# Fitting a nanobody to rubrerythrin

The starting design is a 125-residue nanobody (VHH) directed at rubrerythrin (Rr1) from Archaeoglobus. All structures here are computed, and every verdict on whether binding improves, declines or holds comes from calculation, not measurement.

Target: METPKNLLKGYIGESLAISRYQIYSSIAEAEKFIYVAKYFREVIENEKKHAEIFANLIKKLDIEPSEVEVKAPIKFGTTAENLRYAVEGEKWEAEEFYPSTAEVAEKEGFKEVAERFRALTKVEFSHQRKFAKLLELIENDQMFKRDEEVEWMCLVCGYTEKGKEPPKVCPNCGAMYYHFVSKDILAY

Starting design: EVQLVESGGGLVEAGGSLRLSCVASGLTSSRYWMAWFRQVPGQEREFVSHIIPRKGTTYYADSVKGRFTISRDNAKNAMYLQMNELKPDDTAVYYCAANVFTPGSDRITRGQSFWGQGTQVTVSS

The two are predicted to dock like this:
Amino acid sequence: METPKNLLKGYIGESLAISRYQIYSSIAEAEKFIYVAKYFREVIENEKKHAEIFANLIKKLDIEPSEVEVKAPIKFGTTAENLRYAVEGEKWEAEEFYPSTAEVAEKEGFKEVAERFRALTKVEFSHQRKFAKLLELIENDQMFKRDEEVEWMCLVCGYTEKGKEPPKVCPNCGAMYYHFVSKDILAY
Amino acid sequence: EVQLVESGGGLVEAGGSLRLSCVASGLTSSRYWMAWFRQVPGQEREFVSHIIPRKGTTYYADSVKGRFTISRDNAKNAMYLQMNELKPDDTAVYYCAANVFTPGSDRITRGQSFWGQGTQVTVSS
Repeated sequence: METPKNLLKGYIGESLAISRYQIYSSIAEAEKFIYVAKYFREVIENEKKHAEIFANLIKKLDIEPSEVEVKAPIKFGTTAENLRYAVEGEKWEAEEFYPSTAEVAEKEGFKEVAERFRALTKVEFSHQRKFAKLLELIENDQMFKRDEEVEWMCLVCGYTEKGKEPPKVCPNCGAMYYHFVSKDILAY
Repeated sequence: EVQLVESGGGLVEAGGSLRLSCVASGLTSSRYWMAWFRQVPGQEREFVSHIIPRKGTTYYADSVKGRFTISRDNAKNAMYLQMNELKPDDTAVYYCAANVFTPGSDRITRGQSFWGQGTQVTVSS
């Protein structure tokens, strides 16, 4: 039966994602992509919960510590490169890893595990979609400039203003333009 | 070397009962999963039931729930499948399977899967 090993692989993969995304967040902040840094931190909180879910299943099913082989996609670069790595990793989890391990778990009689892997598939598609959108904005030079007016929100104080660009300096709190995000991205 | 031997298969009329046994030899730990699977020729192997090692929690395929009961005797390294209200659709070769966690030279155990040779169950109408 492969499901016990697949639960261990899931735990390791989620734990690796936490570490990778912490570094990506730091790089995004240094490159002045503050919302990207914030979103990586939000995803980290999701991945922590996923790792806890796997740890609870491992305990519930009396799974012993074992050797497993895992992919180690440990790469670092610019924020655009890191977003591309994140998109690729989330895509692999959503399209390949969790669907295939859910099917195996179902066939092996681990129905609760199968249901959990299917639920995780949906979460990983949501992460992939948002990471891909942020990557698109950076590649098109649209994180802080749009062709049409959008509503910009200061991530520091909540001030909002319509425009094709955010204010160079927030009129309310003095934060620089790179602390603004367009509201359409918040809802994405 | 771990070996699994099934027994208790045979021919039975619909509505009847059979009890399958699986005896494991060469086990050095109580930390192993045991399960029953079944296979009809030309079809994929189908899960029937398994039992969690230490906690003894039981799980069943929907097709057998309420009719089949899995149990385990750790002292004998044996697993049983009580099959009641048998239907022609229960006709298959029944396999015993185990995942065995063997202690290594360190704290990490190596999981291994073992299968028995199977026992035929035939349910006549």

Numbering runs sequentially along each chain, not by an antibody scheme.

The binder covers the target's N-terminus, its acidic loop from D62 to E67, and the helix end from K107 to F110. Binder W33, F37, N99 and S113 surround target M1. Binder R31, R54 and R110 form salt bridges with the acidic loop, while E44, F47 and H50 meet the helix end. Each mutant is built on the best design so far, the incumbent, and compared with it.

## Mutant 1

Binder I52 rests against target L61 and D62, K55 hydrogen-bonds to D62 through its backbone, and N99 bonds to the backbone of target M1. What follows from I to F at position 52, K to R at position 55 and N to I at position 99?

Prediction: The calculation disfavors the mutant and finds no reliable binding mode. Phenylalanine may crowd the loop, and isoleucine cannot make a side-chain hydrogen bond, but the effects are inseparable.

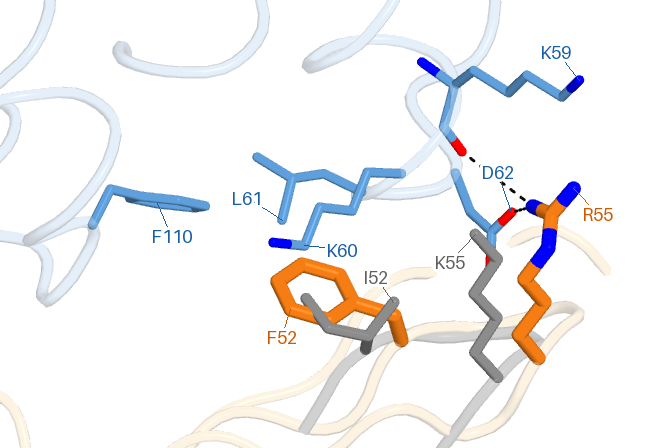
Replacements at 52 and 55 near target L61 and D62, with old side chains gray, new ones orange and target residues blue. Throughout, dashed lines are the polar contacts of just the one model drawn; only those that persist from model to model count as bonds in the text.

## Mutant 2

Binder R31 forms a salt bridge with target E64, and N99 holds M1. How do R to G at position 31 and N to D at position 99 fare?

Prediction: They are disfavored, and the binder's placement becomes uncertain. Both make the binder more negative, which may suit this acidic site poorly.

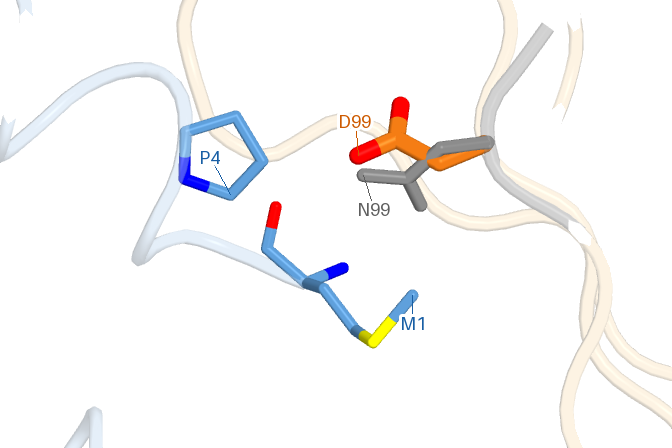
N to D at position 99, laid onto the earlier pose beside target M1 and P4.

## Mutant 3

Binder P53 grazes target L61 and D62, while T109 has no lasting partner. What about P to K at position 53 and T to N at position 109?

Prediction: This pair is also disfavored, with no dependable model of the complex. The sparse original contacts do not explain why.

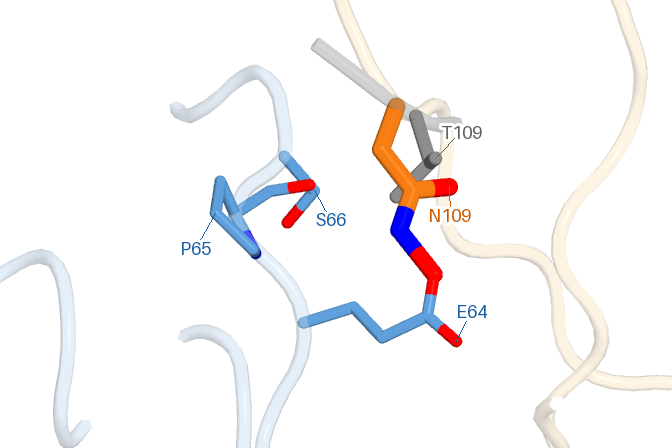
T to N at position 109 near target E64, P65 and S66.

## Mutant 4

Binder I52 lies against target L61 and D62, I108 brushes S66 and E67, and G111 brushes K5 and S66. What comes of I to V at position 52, I to R at position 108 and G to L at position 111?

Prediction: The calculation favors this mutant, and all three replacements enter the incumbent. V52 keeps both partners, R108 finds no stable one, and L111 settles against target P4 and K5. That added nonpolar packing is a plausible, though unisolated, source of the gain.

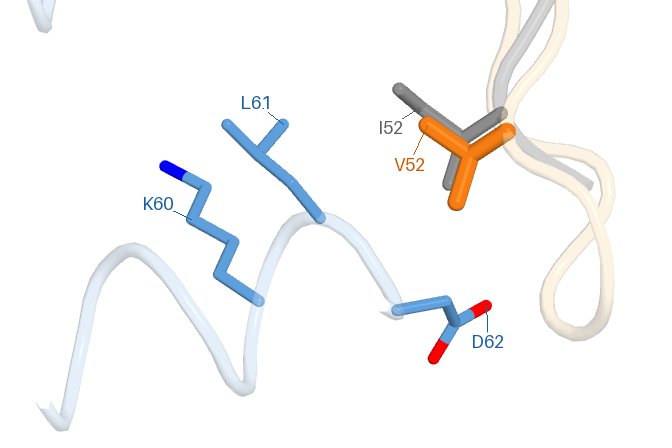
I to V at position 52 beside target K60, L61 and D62.

## Mutant 5

Binder R31 and R110 form salt bridges with target E64 and E67, respectively. What is the effect of R to K at position 31 and R to I at position 110?

Prediction: The calculation has no real preference, so the incumbent stays. K31 lies against E64 without a bridge, and I110 only skims E67. Neither salt bridge appears essential here.

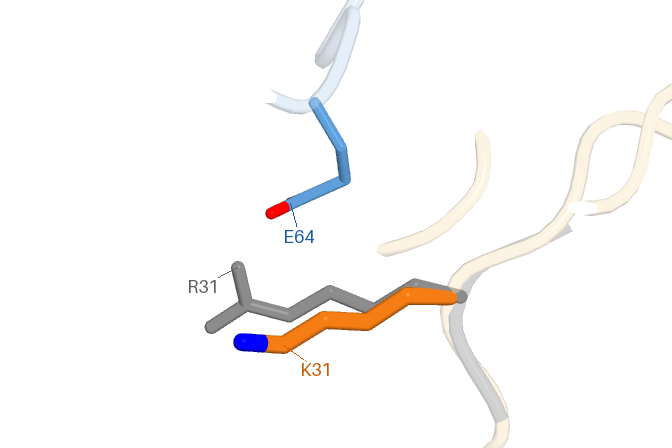
R to K at position 31 beside target E64.

## Mutant 6

Binder V52 contacts target L61 and D62, N99 bonds to M1, and R110 pairs with E67. What happens with V to I at position 52, N to D at position 99 and R to L at position 110?

Prediction: The mutant is strongly disfavored and cannot be placed reliably. The starting design accommodates I52, and mutant 5 tolerates a nonpolar residue at 110, so suspicion falls on D99, whose carboxylate cannot donate a hydrogen bond as the amide can.

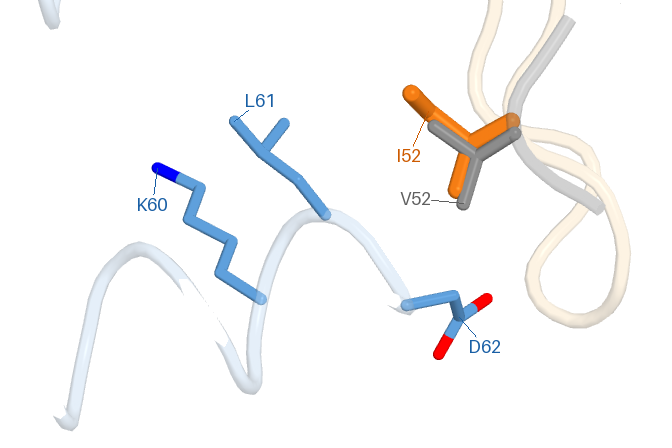
V to I at position 52 near target K60, L61 and D62.

## Mutant 7

Binder F101 leans on target I63 and E64, and L111 on P4 and K5. How does the design respond to F to H at position 101 and L to H at position 111?

Prediction: The computed result is about even, and neither is kept. H101 makes only glancing contact with E64 and S66, while H111 hydrogen-bonds to target S66. The new bond may offset lost packing.

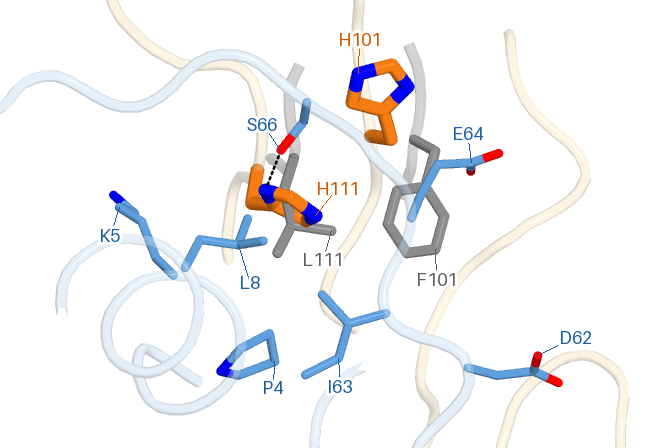
Histidine replacements at 101 and 111 among target P4, K5, I63, E64 and S66.

## Mutant 8

Binder W33 spans target M1, P4, L61, I63 and F110, and S113 hydrogen-bonds to the M1 backbone. Where do W to I at position 33 and S to T at position 113 lead?

Prediction: The pair is favored and carried forward. I33 touches only M1 and F110, and T113 preserves the hydrogen bond. Binder R54 gains a salt bridge to target E64, while K55 stops packing against D62. Less bulk may let the binder seat differently, though neither replacement is tested alone.

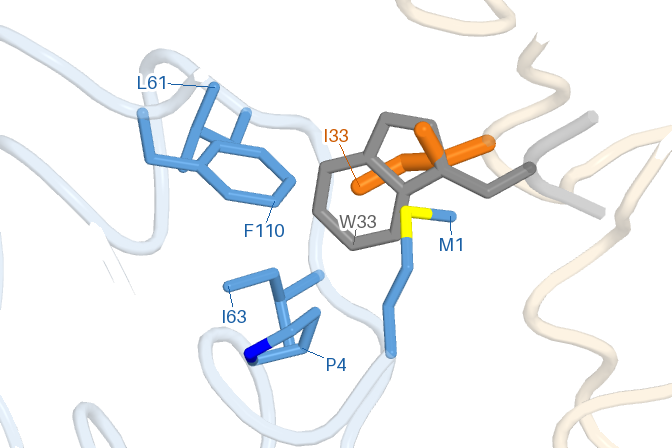
W to I at position 33 among target M1, P4, L61, I63 and F110.

## Mutant 9

Binder H50 bonds to the backbone of target G109 and touches F110, while R54 bridges to D62 and E64. What results from H to M at position 50 and R to N at position 54?

Prediction: The calculation disfavors them. M50 keeps F110 but loses the hydrogen bond, and N54 bonds to target D62 without either salt bridge. These polar losses probably outweigh a new bridge between the binder's own D62 and target K111.

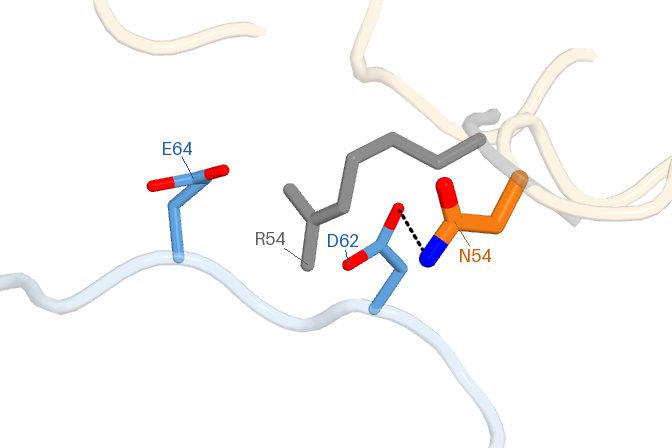
R to N at position 54 near target D62 and E64.

## Mutant 10

In the present incumbent, binder R108 lies along target E67, and L111 against P4 and K5. How do R to Y at position 108 and L to F at position 111 compare?

Prediction: They are disfavored. F111 keeps the same partners, Y108 scarcely reaches P65 and E67, and binder K55 loses its backbone bond to target D62. Removing positive charge near E67 may contribute.

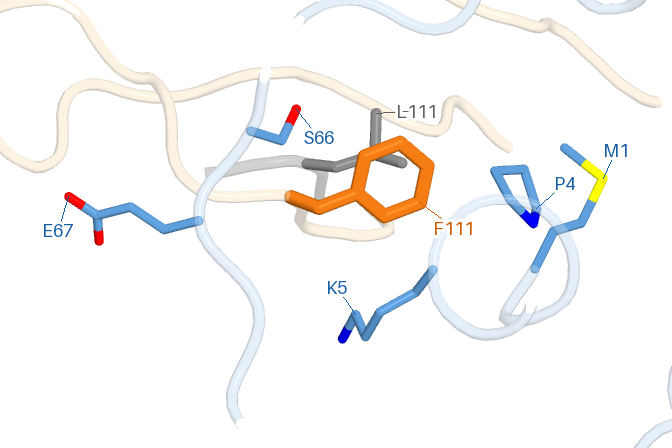
L to F at position 111 near target P4, K5, S66 and E67.

## Mutant 11

Binder R31 pairs with target E64, and V52 rests on L61 and D62. What do R to Y at position 31 and V to A at position 52 bring?

Prediction: The calculation favors the incumbent over this mutant. Y31 touches E64 without a charge pair, A52 nearly loses contact, and binder R54 releases target D62, despite some new contacts elsewhere. Alanine is probably too short to support this part of the interface.

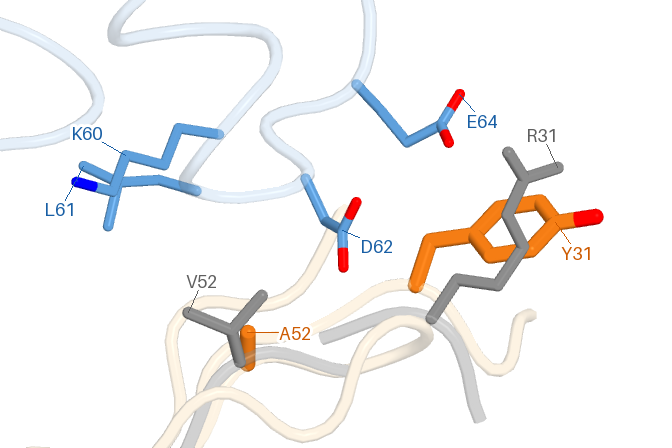
Replacements at 31 and 52 near target L61, D62 and E64.

## Mutant 12

Binder N99 bonds to the backbone of target M1, and T109 now shares a backbone hydrogen bond with E67. What follows from N to Y at position 99 and T to Y at position 109?

Prediction: The double replacement is disfavored. Y99 still touches M1 and Y109 grazes S66 and E67, but both hydrogen bonds vanish, as does binder A35's contact with M1. The rings may hold the backbones too far away.

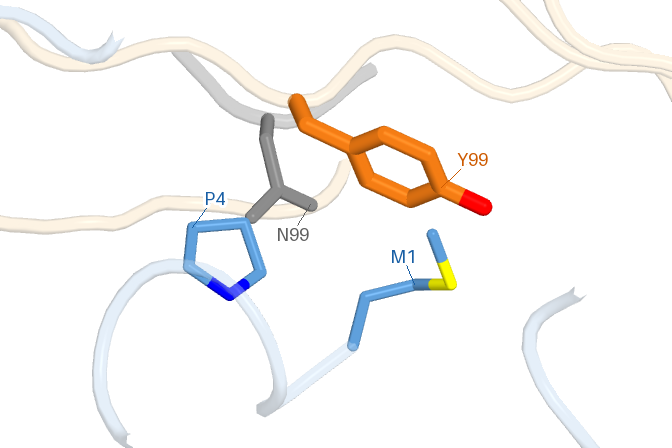
N to Y at position 99 beside target M1 and P4.

## Mutant 13

Binder I33 touches target M1 and F110, H50 meets G109 and F110, and R107 has no regular partner. What about I to G at position 33, H to G at position 50 and R to E at position 107?

Prediction: The calculation disfavors this mutant heavily and yields no trustworthy arrangement. The glycines probably hollow out the surface facing F110, and the charge reversal may add repulsion.

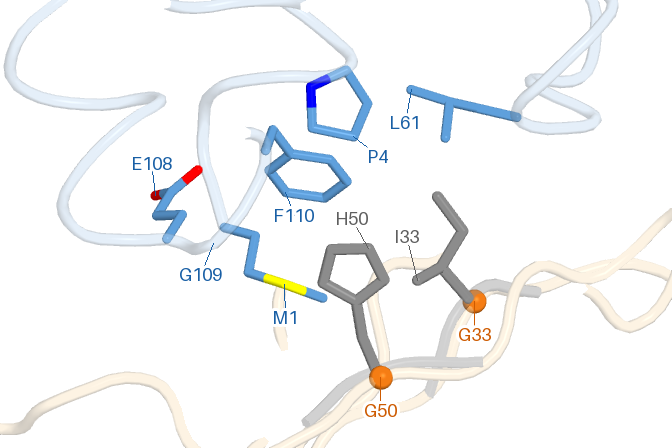
Glycine replacements at 33 and 50, laid onto the earlier pose near target M1, G109 and F110.

## Mutant 14

Binder P53 rests on target D62, and the K55 backbone bonds to that same residue. What is the effect of P to Y at position 53 and K to R at position 55?

Prediction: Neither design is clearly favored, so the incumbent remains. Y53 has no consistent partner, and R55 bonds to the backbone of target K59. Binder R31 gains a bridge to target D62, while V52 and R54 lose some loop contacts. The exchanges seem to balance.

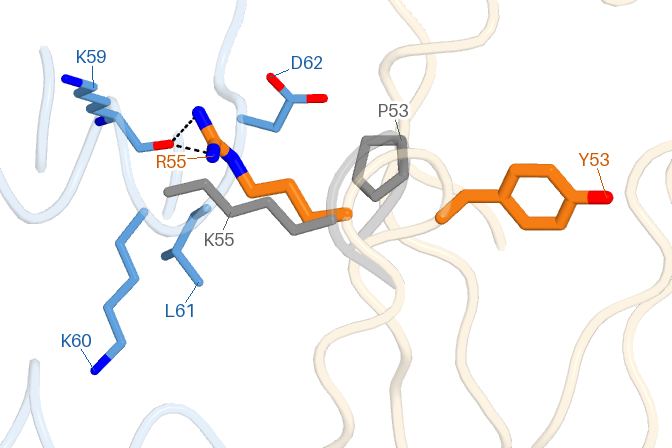
Replacements at 53 and 55 near target K59, K60, L61 and D62.

## Mutant 15

Binder F101 lies against target E64, and T109 bonds backbone to backbone with E67. How do F to A at position 101 and T to S at position 109 fare?

Prediction: The calculation strongly favors them, and both are kept. A101 and S109 preserve those contacts. Binder R31 moves its bridge from target E64 to D62, R110 now packs against E67, and R54 loses its E64 bridge and its backbone bond to D62. Smaller side chains may fit the loop more comfortably, but the contacts do not explain so large a gain.

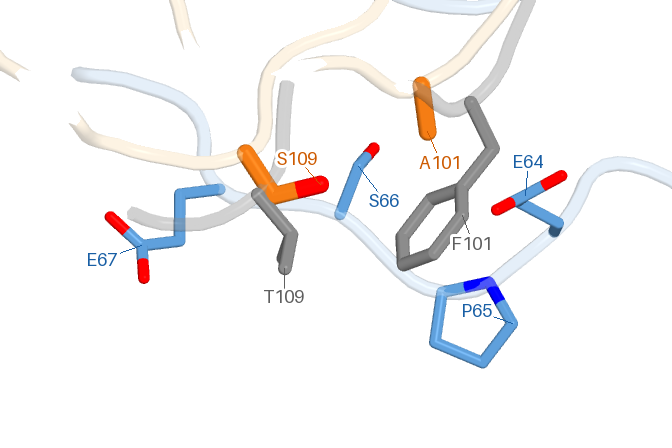
Replacements at 101 and 109 beside target E64, P65, S66 and E67.

## What the target wants

The best design combines mutants 4, 8 and 15. The calculation favors it strongly over the start and models its interface with confidence.

Final design: EVQLVESGGGLVEAGGSLRLSCVASGLTSSRYIMAWFRQVPGQEREFVSHIVPRKGTTYYADSVKGRFTISRDNAKNAMYLQMNELKPDDTAVYYCAANVATPGSDRRSRLQTFWGQGTQVTVSS

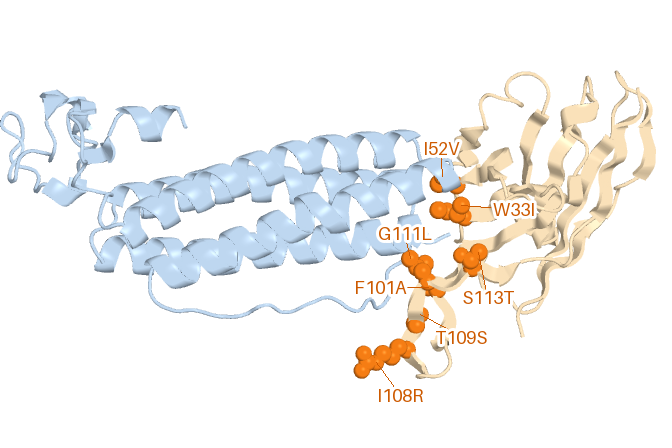
The final complex, with the target pale blue, the binder pale orange and side chains that differ from the start as orange spheres.

The predictions favor hydrogen bonds to the backbone of target M1 from binder N99 and T113, with A35 and F37 packed around M1 and L111 against P4 and K5. At the helix end, they favor H50 bonding to target G109 and sharing F110 with I33. Framework F47 and E44, never varied, meet target E108 and K107, respectively.

Along the acidic loop, the favored design combines positive charge with compact side chains. Binder R31 and R54 pair with target D62, R108 with E67, and R110 with E69, although some individual bridges appear dispensable. V52 rests on target L61, A101 on E64, and S109 bonds through its backbone to E67.

The predictions argue against replacing N99, adding negative charge, stripping positions 33 and 50 to glycine, shrinking 52 to alanine, or enlarging 109. Every mutant changes several residues, so these preferences are inferences from combinations.